Nanobody variants against a Hyphomicrobiales nitrate reductase

The starting design was a 122-residue nanobody that laid its CDR3 along a strand of the target, a nitrate reductase from Hyphomicrobiales. The reported structures and binding effects are plausible, but all were computed and none measured.

Target sequence: MSGFFNPFAPKARGAGDSSTRIKHWVRKYLPLPDDVVVSVNQISCREAGCPDIETVIGIFRPGEPVQKLRLFRPITDVTEGDVEEASRSALIRRPADPQ

Starting nanobody: EVQLQASGGGLVQAGGSLRLSCAASGSTLSNSLTAWYRQSPGKERELVAKSYKDRTSYADSVKGRFTISNDAAKNTVDLQMNSLKPEDTAVYYCNAIFPVSLGDDDDDDDVWGQGTQVTVSS

Co-folded model of the target and the binder:
């Protein structure tokens, strides 16, 4: 499913563009089959003990618990380097593969 | 298993300095949200400083005196404490929130070190 197939939508700025870029970077650095869904959401918290703002990338593999990549900055500030680093960490923390 | 170990506490006179260090094993700190907290007798644990990549923030009571920093080569988060005051006396705890988790349970990626006592005498 491509987010590019609405030819009548104006080119969005901000969160929409950032989400599309982040999903592209996730798939660039983390090998995911086409049936895996990637979501990107910004979450804010104003309490002192939690992150003020974070971008959460959800990786929904069929039949597995969701894998979350948390970047502790606004969605518009997320860089390709951030996603590359988080994706490398995700490879290390994967559940054991069936043999 | 990810573990954090804090060190560097001790007894120091007012106006003095200490450097706390928190070493991580089992994962790297470079992509985590790192923090130092402290708890004084009879008070709740309070955030002292936090760091994520190139961003830092501090409690008002320590601004200008304390500096949080990460050392990627040593895999540590440090707290440099200058111009110490008796009210800085507390047990100091390091904390890291790691970026990768499974499911909805964030507790698995939120790791605390053991406390290190800092005592500032007048």
């Amino acid at each position: 499913m491509s987010g590019f197939f609405n030819p009548f939508a104006p080119k969005a700025r901000g969160a929409g563009d950032s989400s599309t870029r982040i999903k592209h970077w996730v798939r660039k650095y983390l090998p995911l089959p086409d049936d895996v869904v990637v979501s990107v959401n910004q979450i804010s918290c104003r309490e002192a003990g939690c992150p003020d703002i974070e971008t959460v990338i959800g990786i929904f593999r069929p039949g597995e618990p969701v894998q979350k990549l948390r970047l502790f900055r606004p969605i518009t500030d997320v860089t390709e380097g951030d996603v590359e680093e988080a994706s490398r960490s995700a490879l290390i923390r994967r559940p054991a593969d069936p043999q | 298993e990810v573990q954090l170990q804090a060190s560097g506490g001790g007894l120091v006179q007012a106006g003095g300095s200490l450097r706390l260090s928190c070493a991580a094993s089992g994962s790297t700190l470079s992509n985590s949200l790192t923090a130092w907290y402290r708890q004084s007798p009879g008070k709740e644990r309070e955030l002292v400083a936090k760091s994520y990549k190139d961003r830092t923030s501090y409690a008002d009571s320590v601004k200008g005196r304390f500096t949080i920093s990460n050392d990627a080569a040593k895999n540590t988060v440090d707290l440099q404490m200058n111009s110490l005051k008796p009210e800085d006396t507390a047990v100091y705890y390091c904390n890291a929130i790691f970026p990768v988790s499974l499911g909805d349970d964030d507790d698995d990626d939120d790791v605390w070190g053991q406390g290190t006592q800092v005592t500032v005498s007048s």

Numbering runs sequentially along each chain, not by an antibody scheme. In CDR3, the backbones of P99, S101 and G103 paired with those of target R70, K68 and V66. Binder L33, Y52 and I97 gathered around target F72, while binder K53 formed salt bridges with D82 and E85 on a target helix. Each variant was built on and compared with the reference, meaning the best design so far.

The first variant combined D54E in CDR2 with V100R, G103D and D104Q in CDR3. V100 had rested against target L69, S89, A90 and R93, and G103 had paired with target V66. D54 had only grazed target R73, and D104 target V66 and K68. Together, the replacements made the nanobody a poorer predicted binder. No reliable pose emerged. An arginine may have been unwelcome beside target L69 and R93, but no single replacement could be blamed.

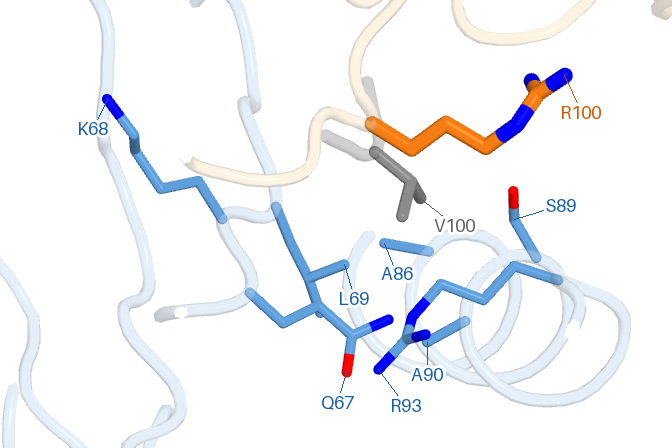
V100R near target L69, S89, A90 and R93, with the old side chain gray, the new one orange and target residues blue. Throughout, dashed lines are the polar contacts of just the one model drawn; only those that persist from model to model count as bonds in the text.

P99N replaced the CDR3 proline whose backbone bonded to target R70. It left the modelled stability of the complex about unchanged and was not kept. Asparagine made the same backbone bond and added nothing, which probably explained the tie.

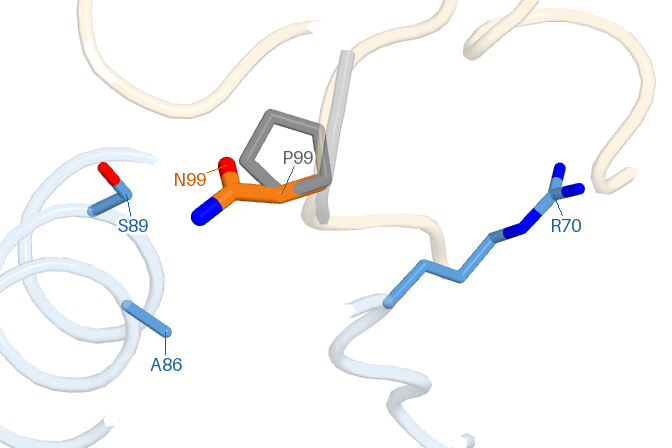
P99N with target R70, A86 and S89.

G103Y put a large ring on the CDR3 glycine paired with target V66. Predicted affinity came out about even with the reference. Tyrosine preserved the pairing and leaned on V66, so there seemed to be room for a side chain, though little reward for this one. Glycine stayed.

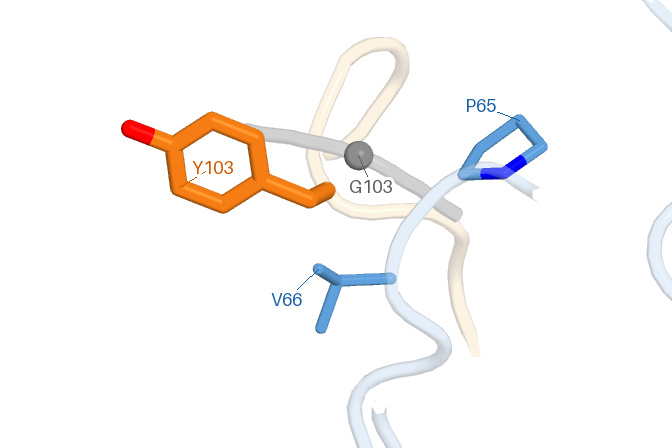
G103Y beside target P65 and V66.

N31G removed a CDR1 side chain that had lain against target E85. This made the nanobody a better predicted binder, and the variant became the reference. Glycine scarcely touched target F72 and E85, but neighbouring binder S30 gained a hydrogen bond to E85. The smaller, more flexible residue may have let the loop settle against the helix.

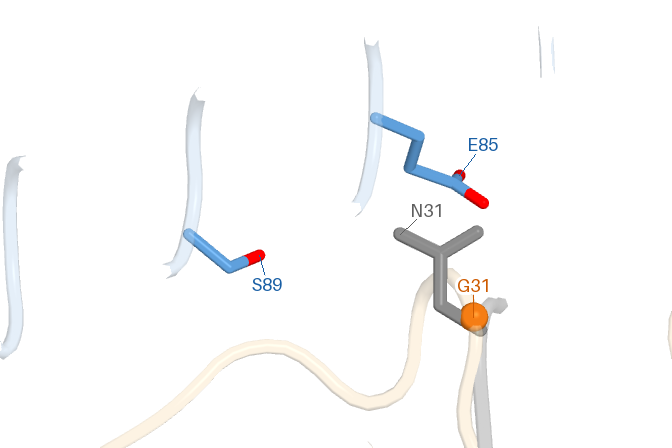
N31G with target E85 and S89.

Y52W enlarged the CDR2 tyrosine that hydrogen-bonded to the backbone of target F72 and touched both F72 and R73. It was computed to destabilize the complex. Tryptophan contacted target L71 as well but lost the hydrogen bond, and the broader surface apparently did not compensate.

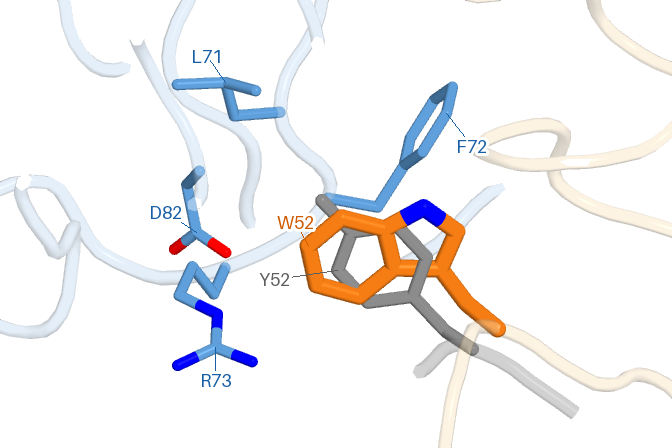
Y52W among target L71, F72, R73 and D82.

Y52N, K53R and R55K in CDR2 came together with P99E in CDR3. Y52 and P99 had bonded to the target backbone, K53 had bridged to target D82 and E85, and R55 had sat near the like-charged target R73. Predicted affinity fell far behind the reference. The complex could not be placed with confidence, so the cause stayed unclear, although several anchoring positions had been altered at once.

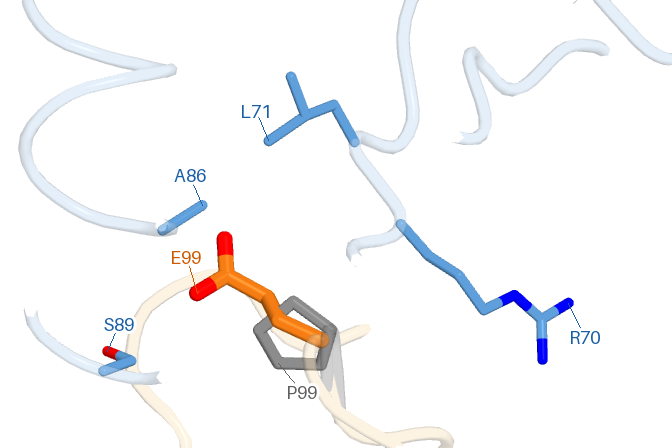
P99E with target R70, L71, A86 and S89.

Another variant joined L33F in CDR1, Y52S in CDR2, and S101Y and L102Y in CDR3. L33 had touched target C50 and F72, Y52 had held F72, S101 had paired with target K68, and L102 had rested on target Q67 and P95. The result was a poorer predicted binder. F33 added contact with target P51 and Y101 with K68, while Y102 kept leucine's partners. S52 still bonded to the F72 backbone but lacked the ring's packing, and binder K53 lost its bridge to target E85. Those losses may have outweighed the gains.

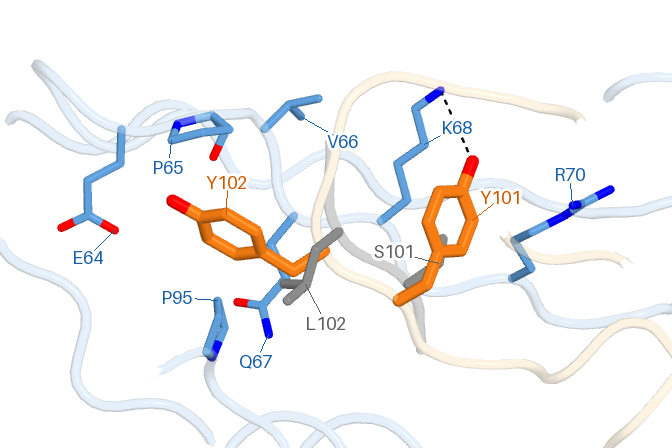
L102Y and S101Y near target V66, Q67, K68 and P95.

D110N neutralized a CDR3 aspartate lying close to target E47. It stabilized the modelled complex and was carried forward. Asparagine hydrogen-bonded to E47, so an amide of nearly the same size had probably turned repulsion between two acids into attraction.

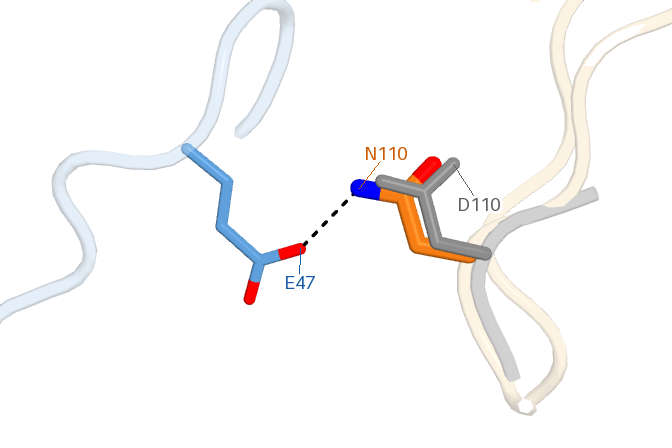
D110N next to target E47.

I97T changed a CDR3 isoleucine that sat against target F72. Predicted affinity came out behind the reference. Threonine still reached F72, but binder L33 shifted from target C50 to P51, and framework Y37 lost its hold on target A48. Despite a new salt bridge from binder K50 to target D52, the smaller, polar side chain seemed a poorer fit for this hydrophobic cluster.

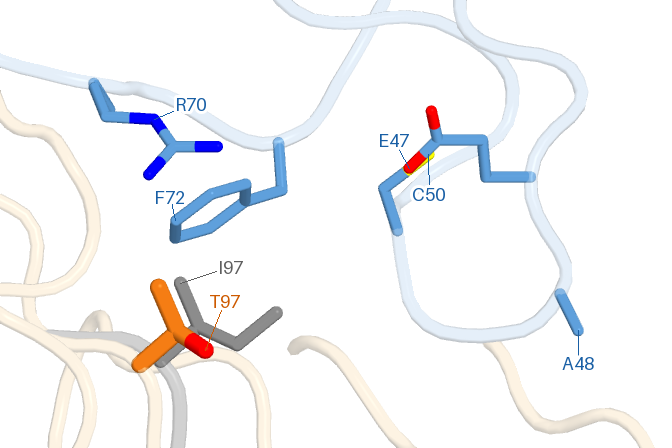
I97T with target E47, A48, C50, R70 and F72.

Y52M exchanged the tyrosine bonded to and resting on target F72 for a flexible, nonpolar chain. The nanobody became a poorer predicted binder. Methionine kept the packing but had no hydroxyl for the backbone bond, a likely reason for the decline.

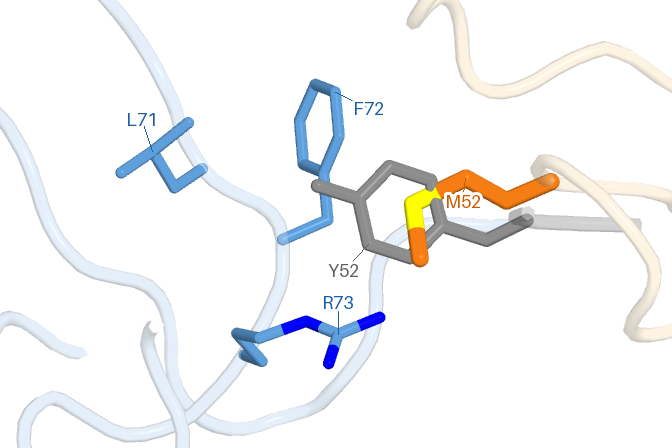
Y52M beside target L71, F72 and R73.

S27T added a methyl group to a CDR1 serine that just brushed target R93. The modelled complex was about as stable as before, and serine was retained. Threonine made no lasting target contact, as might be expected at the rim of the interface.

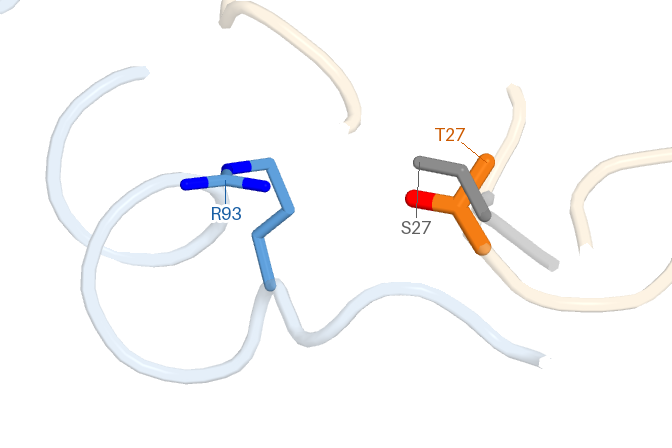
S27T and target R93.

Y52F removed only the hydroxyl from the tyrosine at target F72. Predicted affinity came out far behind the reference. The ring still lay against target F72 and R73, but the hydrogen bond was gone, and binder D106 now approached the like-charged target E47. This pointed to the hydroxyl as important, though the contacts did not clearly explain why phenylalanine cost more than methionine.

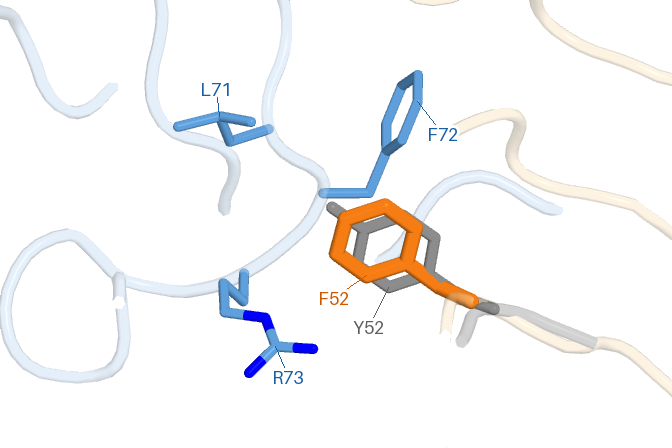
Y52F beside target L71, F72 and R73.

S101Y, this time alone, replaced the serine whose backbone paired with target K68. It gave a poorer predicted binder. The pairing survived and the ring gained no steady contact. Bulk may be awkward here, but the contacts revealed no specific cause.

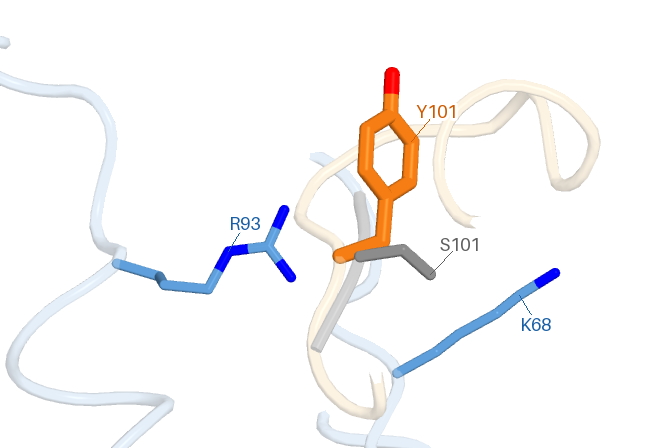
S101Y with target K68 and R93.

Y52I put a branched aliphatic residue in place of the tyrosine bonded to target F72. It was computed to destabilize the complex. Isoleucine touched target P51 and F72, yet once more nonpolar contact seemed unable to stand in for the hydrogen bond.

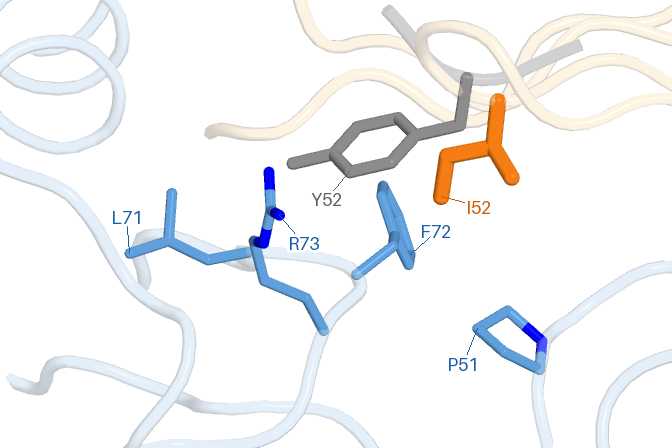
Y52I among target P51, L71, F72 and R73.

S27D, Y52T, K53Y and P99R spanned all three CDRs. S27 had grazed target R93, Y52 and P99 had bonded to the backbone at target F72 and R70, and K53 had bridged to target D82 and E85. Predicted affinity trailed the reference. D27 gained a salt bridge to target R93, and R99 reached the helix, bridging to E85 and hydrogen-bonding to S89. However, T52 lost the F72 bond and Y53 traded both salt bridges for packing, which together may have cost more.

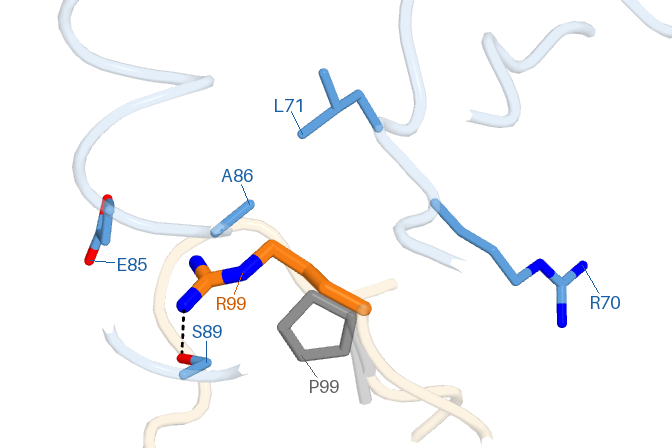
P99R with target R70, L71, E85, A86 and S89.

P99N was tried again, now alongside G31 and N110, with the proline still paired to target R70. It made the nanobody a better predicted binder and entered the reference. Asparagine kept the backbone bond and this time also hydrogen-bonded to target S89, linking strand and helix. That bond was the likely gain, suggesting that a replacement's value can depend on the rest of the design.

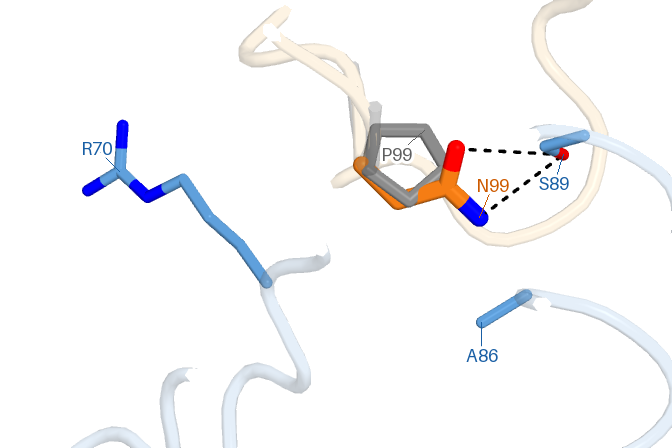
P99N with target R70, A86 and S89.

G103S added a small polar side chain to the glycine paired with target V66. It stabilized the modelled complex and was kept. Serine preserved the pairing, touched V66 and made a second hydrogen bond to its backbone, while binder D104 settled against target P65. Since tyrosine had offered packing without benefit, the well-placed hydroxyl probably mattered most.

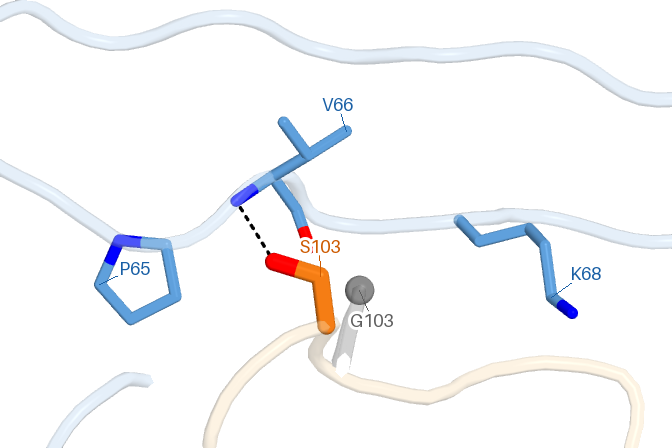
G103S near target P65, V66 and K68.

S30R replaced the CDR1 serine hydrogen-bonded to target E85. Predicted affinity came out about even, and serine stayed. Arginine lay against E85 without forming a salt bridge. Either that contact offset the lost bond, or the bond had contributed little.

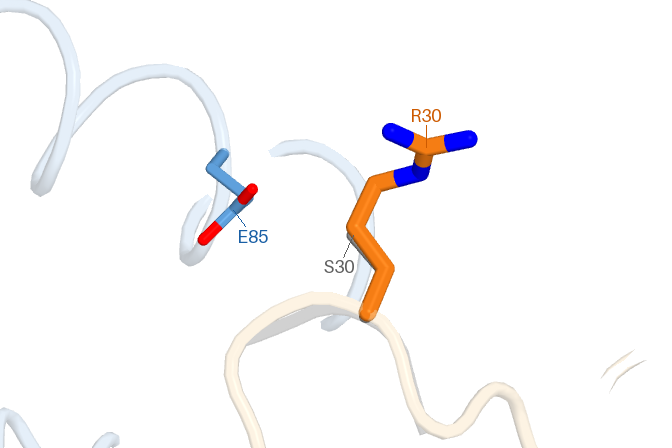
S30R and target E85.

L33I in CDR1 was combined with F98L, S101G and L102W in CDR3. L33 had touched target C50 and F72, and F98 had only skimmed target R70 and F72. S101 had paired with target K68, and L102 had rested on target Q67 and P95. The variant was a better predicted binder and became the reference. I33 kept F72 while binder I97 took over C50, L98 remained marginal, and G101 kept the pairing. W102 spread over target Q67 and R94, and binder D109 packed against target R70. The broad indole and the loop's added flexibility may have helped, but no replacement was tested alone.

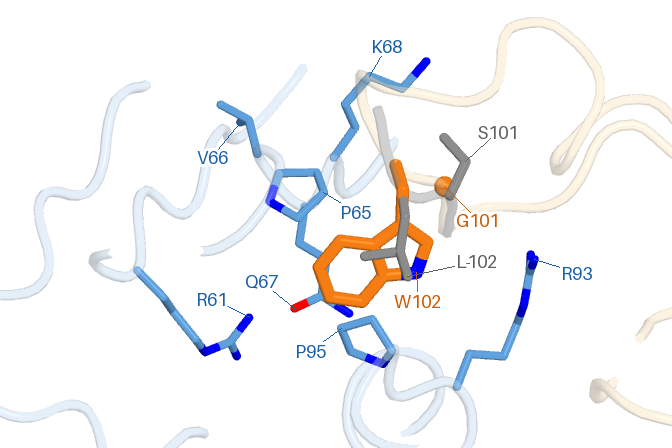
L102W and S101G near target Q67, K68, R93 and P95.

That variant was the best overall, with a confidently modelled interface and predicted binding far better than at the start. It carried N31G, L33I, F98L, P99N, S101G, L102W, G103S and D110N.

Final nanobody: EVQLQASGGGLVQAGGSLRLSCAASGSTLSGSITAWYRQSPGKERELVAKSYKDRTSYADSVKGRFTISNDAAKNTVDLQMNSLKPEDTAVYYCNAILNVGWSDDDDDDNVWGQGTQVTVSS

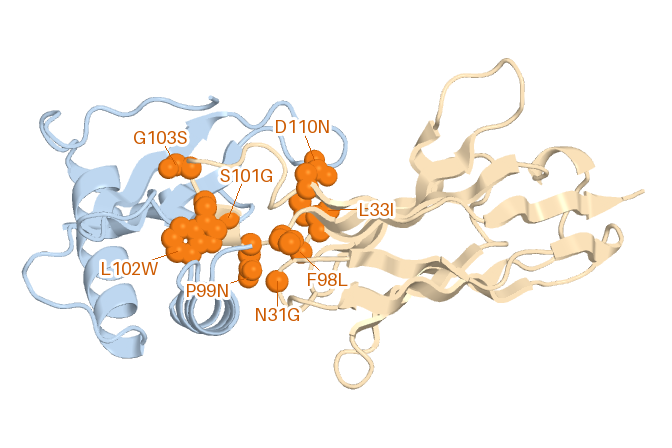
The whole final complex, with the target pale blue, the binder pale orange and side chains that differ from the start as orange spheres.

The predictions favored a CDR3 paired backbone to backbone with target V66, K68 and R70, with short polar side chains adding hydrogen bonds: asparagine at binder position 99 for target S89, and serine at 103 for V66. At target F72 they favored tyrosine at binder position 52, supplying both ring and hydroxyl, with hydrophobic support from isoleucine at 97. They also favored glycine at 31 near the target helix and a neutral amide at 110 facing target E47. Binder K53, with its salt bridges, and V100 were retained but never varied alone, and I33, L98, G101 and W102 were supported only as a set.

The predictions argued against an acid facing target E47, threonine at binder position 97, tyrosine at 101, and every tested substitute for binder Y52. Extra contacts did not appear to help when they came at the price of that tyrosine's hydrogen bond.